Interviewer: Which surface of the target, a bacterial FlgD/Vpr Ig-like domain-containing protein, does this nanobody cover?

The target sequence is: MFKDPENFDFNLLPNSPAIGYGMIGSVGIEENIIANIELYQNYPNPFNPRTNIGFSLEKSGEVKIEIFNRSGRLVREISNNYRSSGKHWIEWNGKDNSNNSLSSGVYYYRVSTPEGFSKIGKAVMIK

The starting nanobody is: QVQLQESGGGLVQAGGSLRLSCAASGTTSSIYDMGWYRQAPGKERELVASINILGNTNYADSVKGRFTISRDNAKNTVYLQMNSLKPEDTAVYYCAVEKQKRPYDPSSDTYWGQGTQVTVSS

Backbone model:
């Protein structure tokens, strides 16, 4: 189920549950993740400046990835396209919505559908 | 447009507890900060506690250790658990949220609830 990330061909691992380091015990968040979206750890992580955000859907539907900075403000929205049920990987190039490069640091991501959203993952950019 | 529905206020004896709720509805995408403010008679409105979408919190010194803010992102709802209440906590408590004007825009709008009365008797 889980393979060494350094030799990882993500096309050969249809599901690899996130080993949470942005998903464990966010203080003050009462959890009720509604959309049945399993979020995977971004790969590579840390990254420079490109990474892939993986998730699986129980139901097909429109999907977007939201990326937040450390302050919790939305800096990027990726892929508002229809996706089949199952597993997906979508690239983030480390840029905000205005196509400006973001700085090294901690970023947070979630996947959302019209029905709800995933837990929040943590991505570390090191340039 | 965001609408805020507050609940959970009321009268309580000193040392008691209350839990406030505030549910946001309407165009709630890009709400990044939610919080509670309070205003006692003759005083300025002050921040009590805030929490961002990541769960980072900020508390007024007067409530640290007694009040706990939390949020449920799926329900766009923010809570304030108020323990060890004192007469000094008597105030109208207002829910507030900050929403980015557009999902990618750093500018924001603030929306306020109608307020809920909390009265702590000695």
């Amino acid at each position: 189920m889980f393979k060494d990330p350094e030799n990882f061909d993500f096309n050969l691992l249809p599901n690899s549950p996130a080993i949470g380091y942005g998903m464990i015990g966010s203080v003050g968040i009462e959890e009720n993740i509604i959309a049945n979206i399993e979020l995977y750890q971004n790969y590579p992580n840390p990254f420079n400046p490109r990474t892939n955000i993986g998730f699986s859907l129980e139901k097909s539907g429109e999907v977007k990835i939201e990326i937040f900075n450390r302050s919790g403000r939305l800096v990027r929205e990726i892929s508002n396209n229809y996706r089949s049920s199952g597993k997906h990987w979508i690239e983030w190039n480390g840029k905000d919505n205005s196509n400006n490069s973001l700085s090294s640091g901690v970023y947070y991501y979630r996947v959302s559908t019209p029905e709800g959203f995933s837990k929040i993952g943590k991505a570390v950019m090191i340039k | 447009q965001v609408q805020l529905q507050e609940s959970g206020g009321g009268l309580v004896q000193a040392g008691g507890s209350l839990r406030l709720s505030c549910a946001a509805s309407g165009t709630t995408s890009s709400i990044y900060d939610m919080g509670w403010y309070r205003q006692a008679p003759g005083k300025e409105r002050e921040l009590v506690a805030s929490i961002n979408i990541l769960g980072n919190t900020n508390y007024a010194d007067s409530v640290k250790g007694r009040f706990t803010i939390s949020r449920d992102n799926a329900k766009n709802t923010v809570y304030l658990q108020m323990n060890s209440l004192k007469p000094e906590d008597t105030a109208v408590y207002y829910c507030a949220v900050e929403k980015q004007k557009r999902p990618y825009d750093p500018s924001s709008d603030t929306y306020w609830g109608q307020g809920t009365q909390v009265t702590v008797s000695s």

Designer: Mostly loops and the strands beside them. The binder's framework lies along target G28 to E30 and F117. CDR2 covers target F68, R70 to G72, Y108 and I120, while CDR1 and CDR3 meet around target R73 and L74. Numbering is sequential along each chain, with no antibody scheme. All structures and binding changes here are computed predictions, not measurements.

Interviewer: Call the best design so far the template, and compare each variant with it. Does L54G bind more tightly or more loosely?

Designer: More loosely, by prediction. L54 in CDR2 rests against target R70, G72, Y108 and I120. Glycine has no side chain to fill that space, which probably explains why the variant finds no reliable placement.

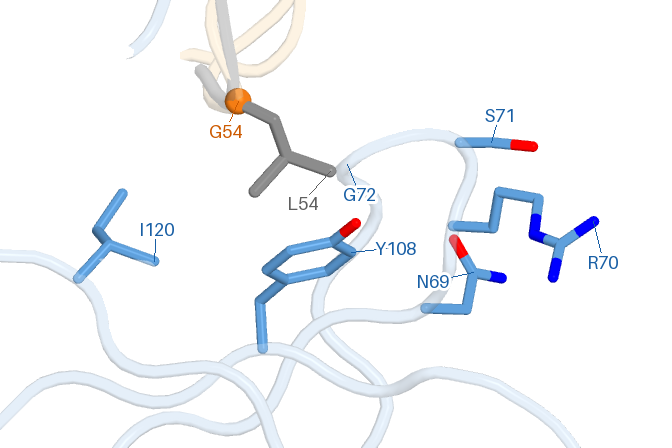
L54G overlaid on the template's pose near target R70, G72, Y108 and I120, with the old side chain gray, the new residue orange and the target blue. These views use one predicted model apiece and draw its polar contacts as dashes; the text follows the consensus of the predictions, so the two can differ.

Interviewer: Does P103E/S108F strengthen the binder's hold?

Designer: No, predicted binding gets weaker. In CDR3, P103 leans on target L74, while S108 has no steady partner. The variant's pose is uncertain, and I can't separate the added charge from the added bulk.

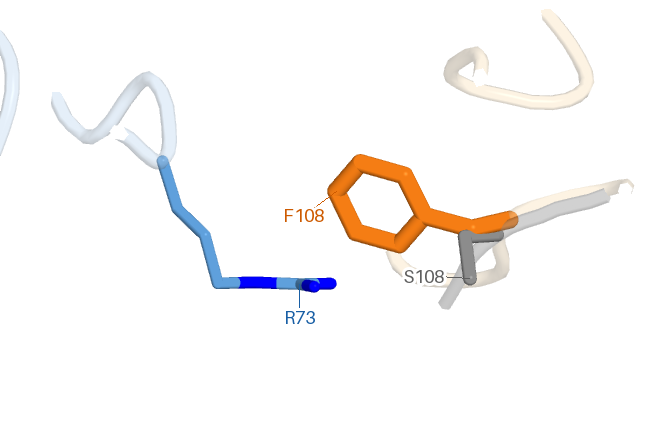
S108F overlaid on the template's pose near target R73.

Interviewer: What does L54V/D105I do to complex formation?

Designer: It is predicted to be disfavored, with no dependable pose. Valine is hydrophobic but may be too short to span leucine's patch. However, CDR3's D105, which grazes target R73, also loses its charge, so either edit could be responsible.

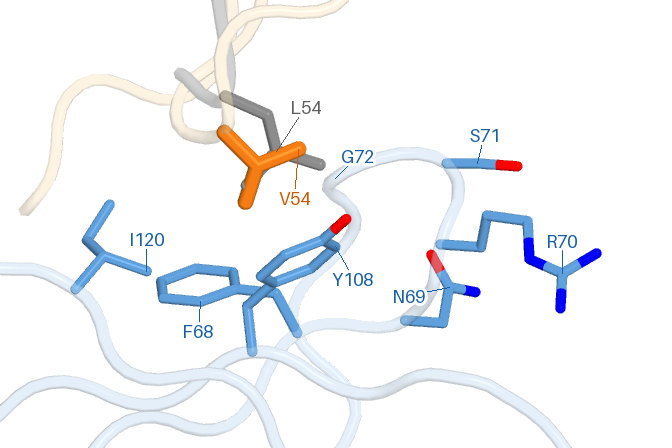
L54V beside target F68, G72, Y108 and I120.

Interviewer: Is G55E tighter or looser?

Designer: The prediction is looser. G55 in CDR2 only brushes target I29, and the variant has no clear placement. Glutamate may crowd that loop or be repelled by target E30 and E31.

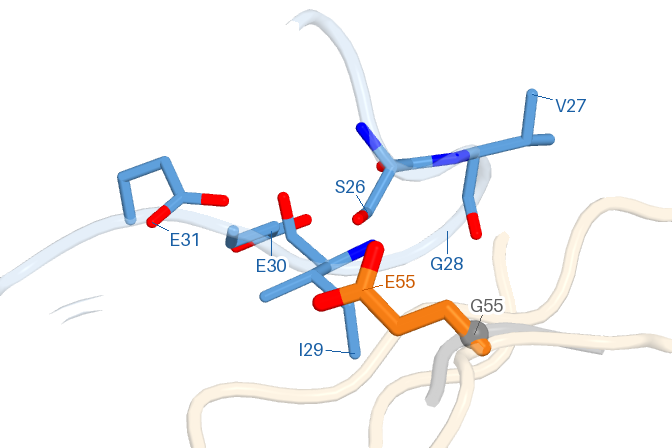
G55E overlaid on the template's pose beside target S26 to E31.

Interviewer: Does N52E improve the grip?

Designer: No, binding is expected to weaken, and the pose becomes uncertain. N52 in CDR2 hydrogen-bonds to the backbone of target S71. Glutamate is longer and lacks the amide's hydrogen-bond donor, so it probably cannot stand in.

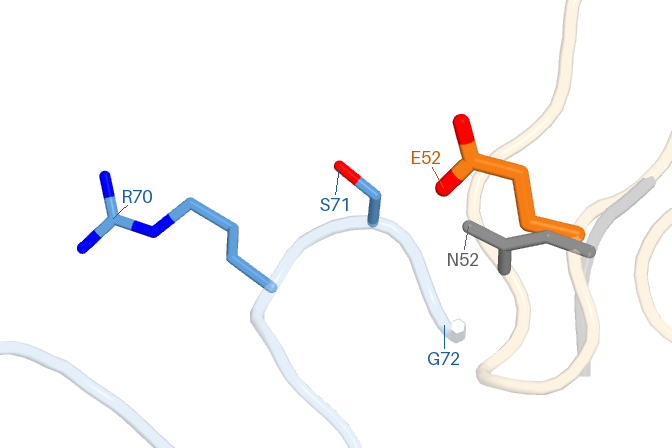
N52E overlaid on the template's pose near target R70, S71 and G72.

Interviewer: How does Q100W affect complex formation?

Designer: The model disfavors it. Q100 in CDR3 touches target L74 and hydrogen-bonds to its backbone. Tryptophan's rigid rings may not fit where the flexible amide does, and no convincing pose emerges.

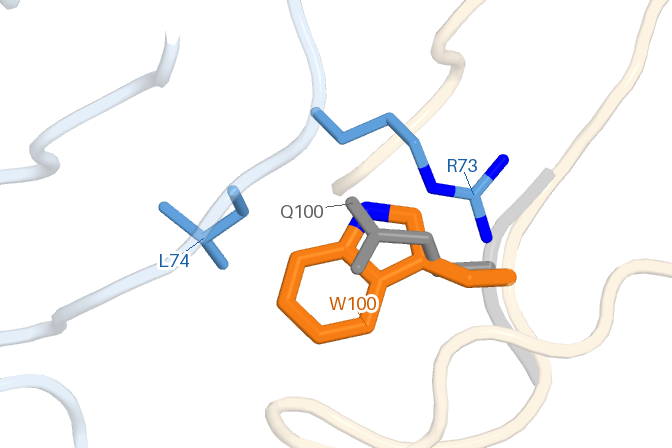
Q100W overlaid on the template's pose near target R73 and L74.

Interviewer: Does N52L/S108P bind more tightly or more loosely?

Designer: More loosely in the prediction, without a settled pose. Leucine's side chain cannot make N52's hydrogen bond to target S71. But proline at the otherwise unengaged position 108 may distort CDR3, so the blame is unassigned.

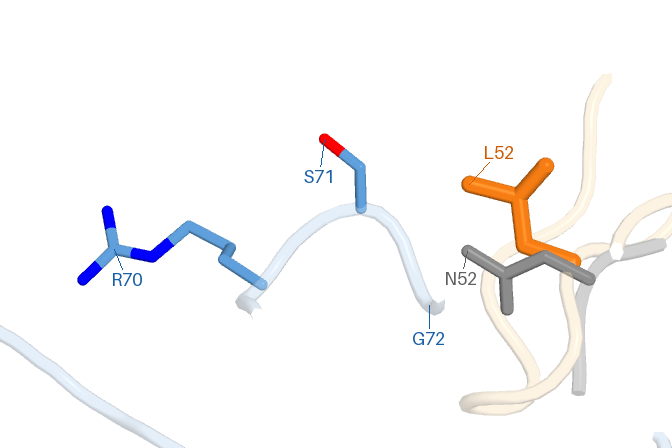
N52L overlaid on the template's pose near target R70, S71 and G72.

Interviewer: Does S30I/P103G strengthen the hold?

Designer: Yes, predicted binding strengthens, and this becomes the template. S30 in CDR1 hardly reaches target L74, whereas isoleucine sits against both F68 and L74. G103 gives up proline's contact with L74.

Binder D33 and E98 gain salt bridges to target R73, and Y32 gains contact with target G72, while Y32, N52 and Q100 lose their hydrogen bonds. Covering hydrophobic surface is a plausible benefit, though the two edits arrive together.

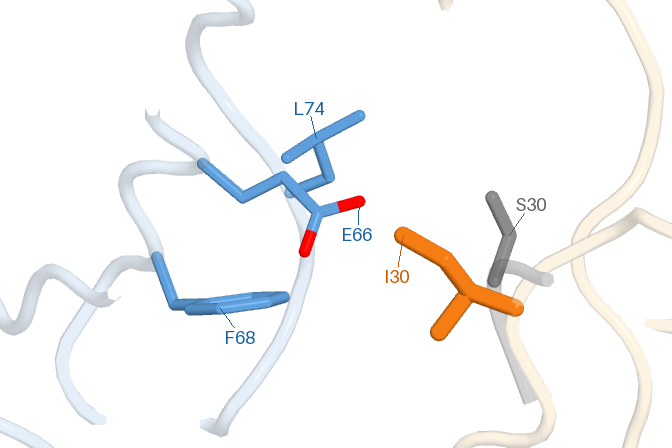
S30I beside target E66, F68 and L74.

Interviewer: What happens to complex formation with I53Y/Y104L?

Designer: It is predicted to be strongly disfavored, with no trustworthy pose. I53 in CDR2 nestles against target F68 and G72, where tyrosine may be too large. Y104 in CDR3 skims target L74, V75 and S98, and leucine removes its ring and hydroxyl. Either change could matter.

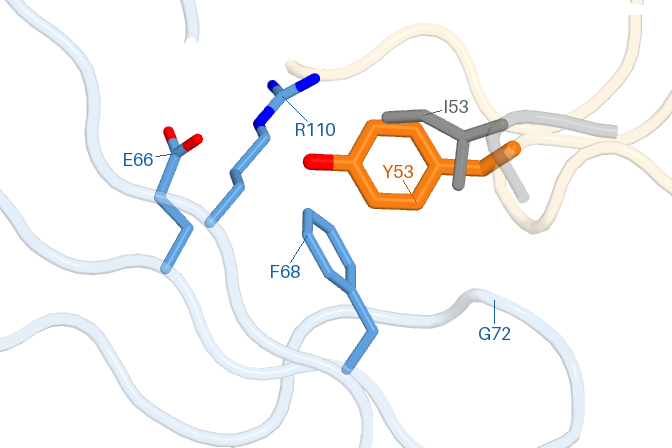
I53Y overlaid on the template's pose near target E66, F68, G72 and R110.

Interviewer: Is N56S/G103P tighter or looser?

Designer: Tighter, the model says, so the template now carries S30I/N56S, with proline restored at 103. Neither edited position, in CDR2 or CDR3, steadily touches the target before or after. Elsewhere, I30 adds contact with target E66 and N52 regains its bond to S71, while E98 loses its salt bridge. Proline may steady the loop, but the contacts don't show which edit helps.

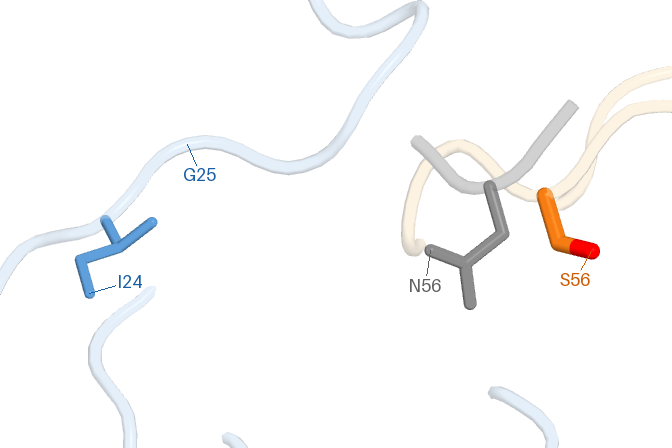
N56S with target I24 and G25.

Interviewer: Does I30G strengthen binding?

Designer: No, it is predicted to be far weaker. I30 lies against target E66, F68 and L74. Glycine removes that entire side chain, and no reliable pose remains, suggesting that hydrophobic bulk matters here.

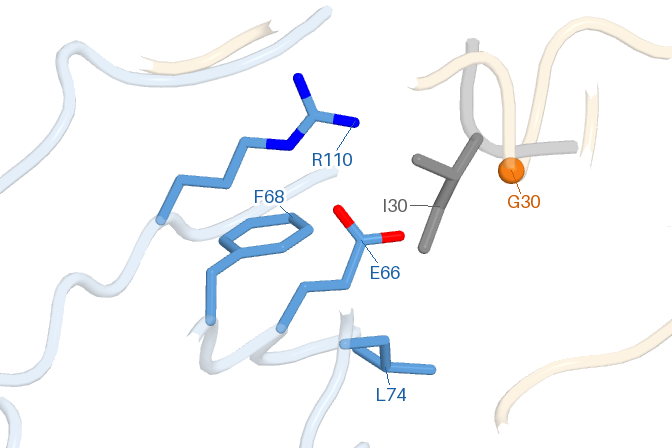
I30G overlaid on the template's pose near target E66, F68, L74 and R110.

Interviewer: What is the effect of T28K/I51Y on complex formation?

Designer: The prediction strongly disfavors it, and the binder sits in a different pose. T28 in CDR1 grazes target K64, whereas the lysine grazes P114. I51 in CDR2 rests on target G28, but the tyrosine has no steady contact. Charge repulsion or crowding could be responsible.

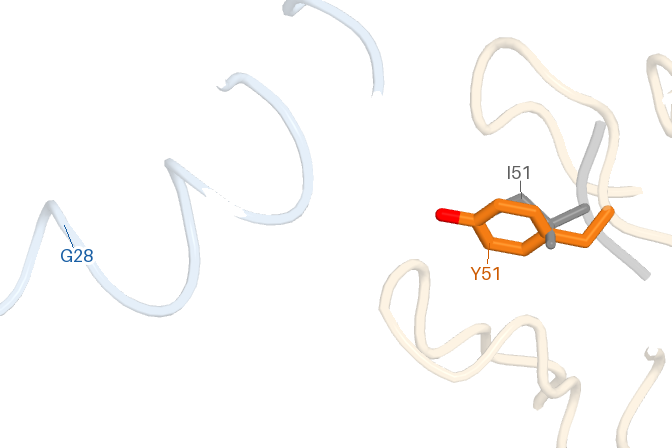
I51Y with target G28.

Interviewer: Does Y32K/L54R bind more tightly or more loosely?

Designer: Much more loosely, by prediction, with no clear placement. Y32 in CDR1 lies against target R73 and L74, and L54 fills its patch by target Y108 and I120. Both become positive near target arginines, R73 and R70, so repulsion and lost packing are plausible at either site.

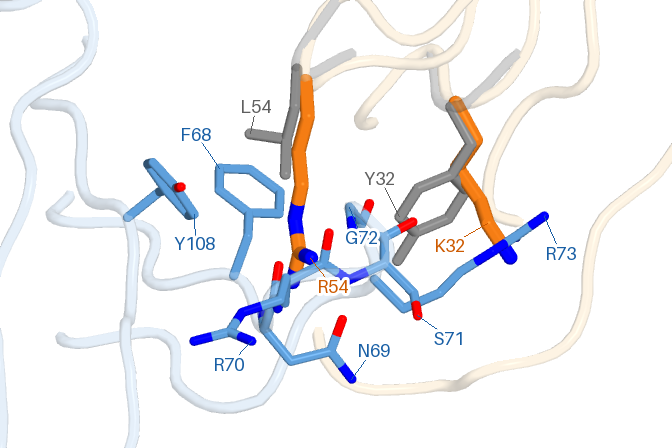
L54R and Y32K overlaid on the template's pose near target F68 to R73 and Y108.

Interviewer: Does I30L improve the hold?

Designer: Yes, binding is expected to strengthen, making this the template. Leucine keeps only target L74 of isoleucine's three partners. The pose shifts, however: L54 gains target F68, and E98 recovers its salt bridge with R73. Leucine's different branching may let the whole interface settle better.

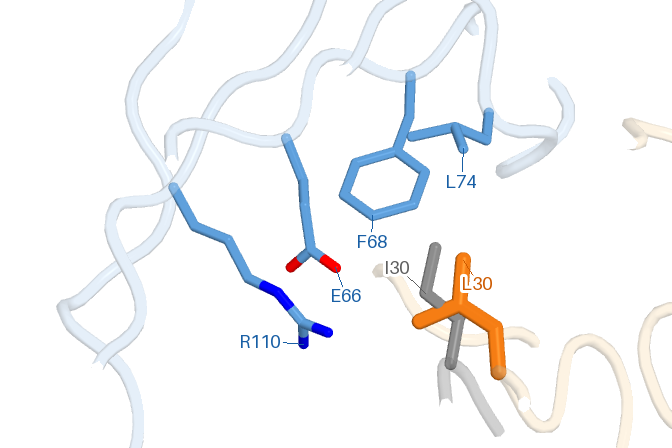
I30L beside target E66, F68, L74 and R110.

Interviewer: How does complex formation respond to Y104F?

Designer: It is predicted to be strongly disfavored. Y104 now lies against target E77 and N97, while phenylalanine keeps only E77. The pose shifts, and both P106's backbone and S108 lose hydrogen bonds to target R73. Only a hydroxyl is removed, so I infer that it helps seat CDR3 against this polar edge.

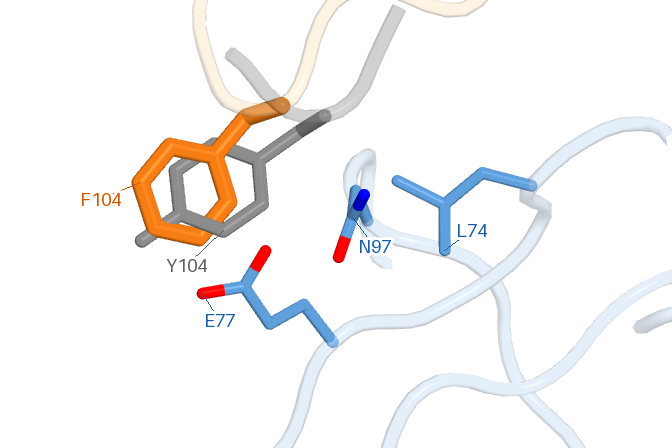
Y104F near target L74, E77 and N97, with the template overlaid on the new pose.

Interviewer: Is D109Y tighter or looser?

Designer: Predicted to be looser. Neither residue at this CDR3 position steadily contacts the target, yet P106 and S108 again lose their bonds to target R73. Aspartate may support the loop's shape indirectly.

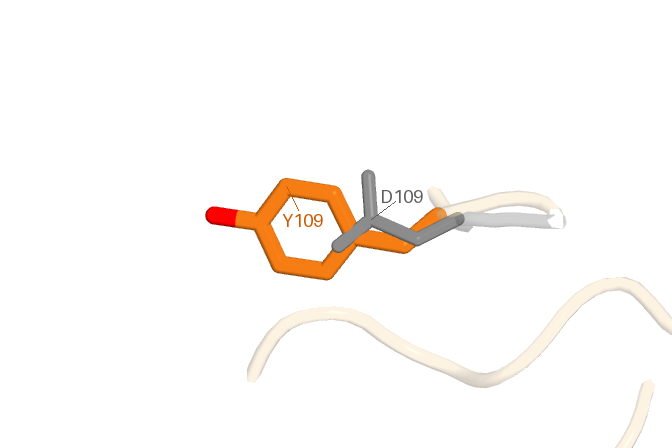
D109Y, with no target residue close enough to be drawn.

Interviewer: Which design comes out best overall?

Designer: The one carrying S30L/N56S. It is predicted to bind far better than the start, with moderate confidence in its interface.

Its sequence is: QVQLQESGGGLVQAGGSLRLSCAASGTTSLIYDMGWYRQAPGKERELVASINILGSTNYADSVKGRFTISRDNAKNTVYLQMNSLKPEDTAVYYCAVEKQKRPYDPSSDTYWGQGTQVTVSS

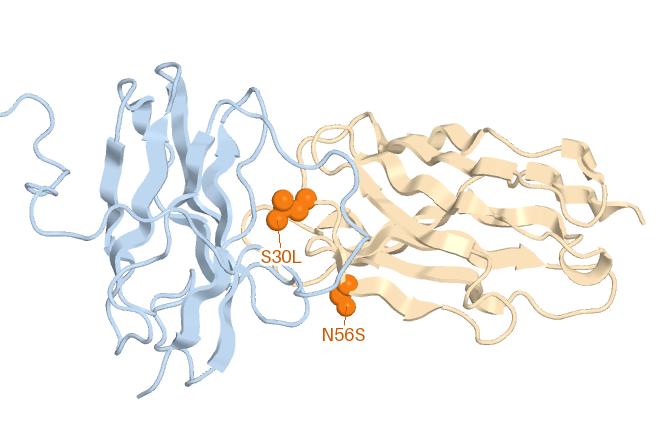
The whole final complex, with the target pale blue, the binder pale orange and the side chains that differ from the start as orange spheres.

Interviewer: So what does this target want from a binder?

Designer: The predictions favor hydrophobic side chains over target F68, L74, Y108 and I120: leucine at binder position 30, ahead of isoleucine, along with I53 and L54. They favor keeping N52's amide by target S71, and Y104, hydroxyl included, by target E77 and N97. Target R73 is surrounded by binder Y32, the acids D33 and E98, and hydrogen bonds from P106 and S108.

The framework contributes too, although no edit tests it. Binder R19 forms a salt bridge with target E30, R71 pairs backbones with target G28 and E30, and N73 and A74 cover target F117.

The predictions argue against glycine at binder positions 30 and 54, glutamate at 52 or 55, tryptophan at 100 and tyrosine at 109. Less certainly, since the edits come in pairs, they discourage aromatic bulk at 51 or 53 and positive charge at 32 or 54.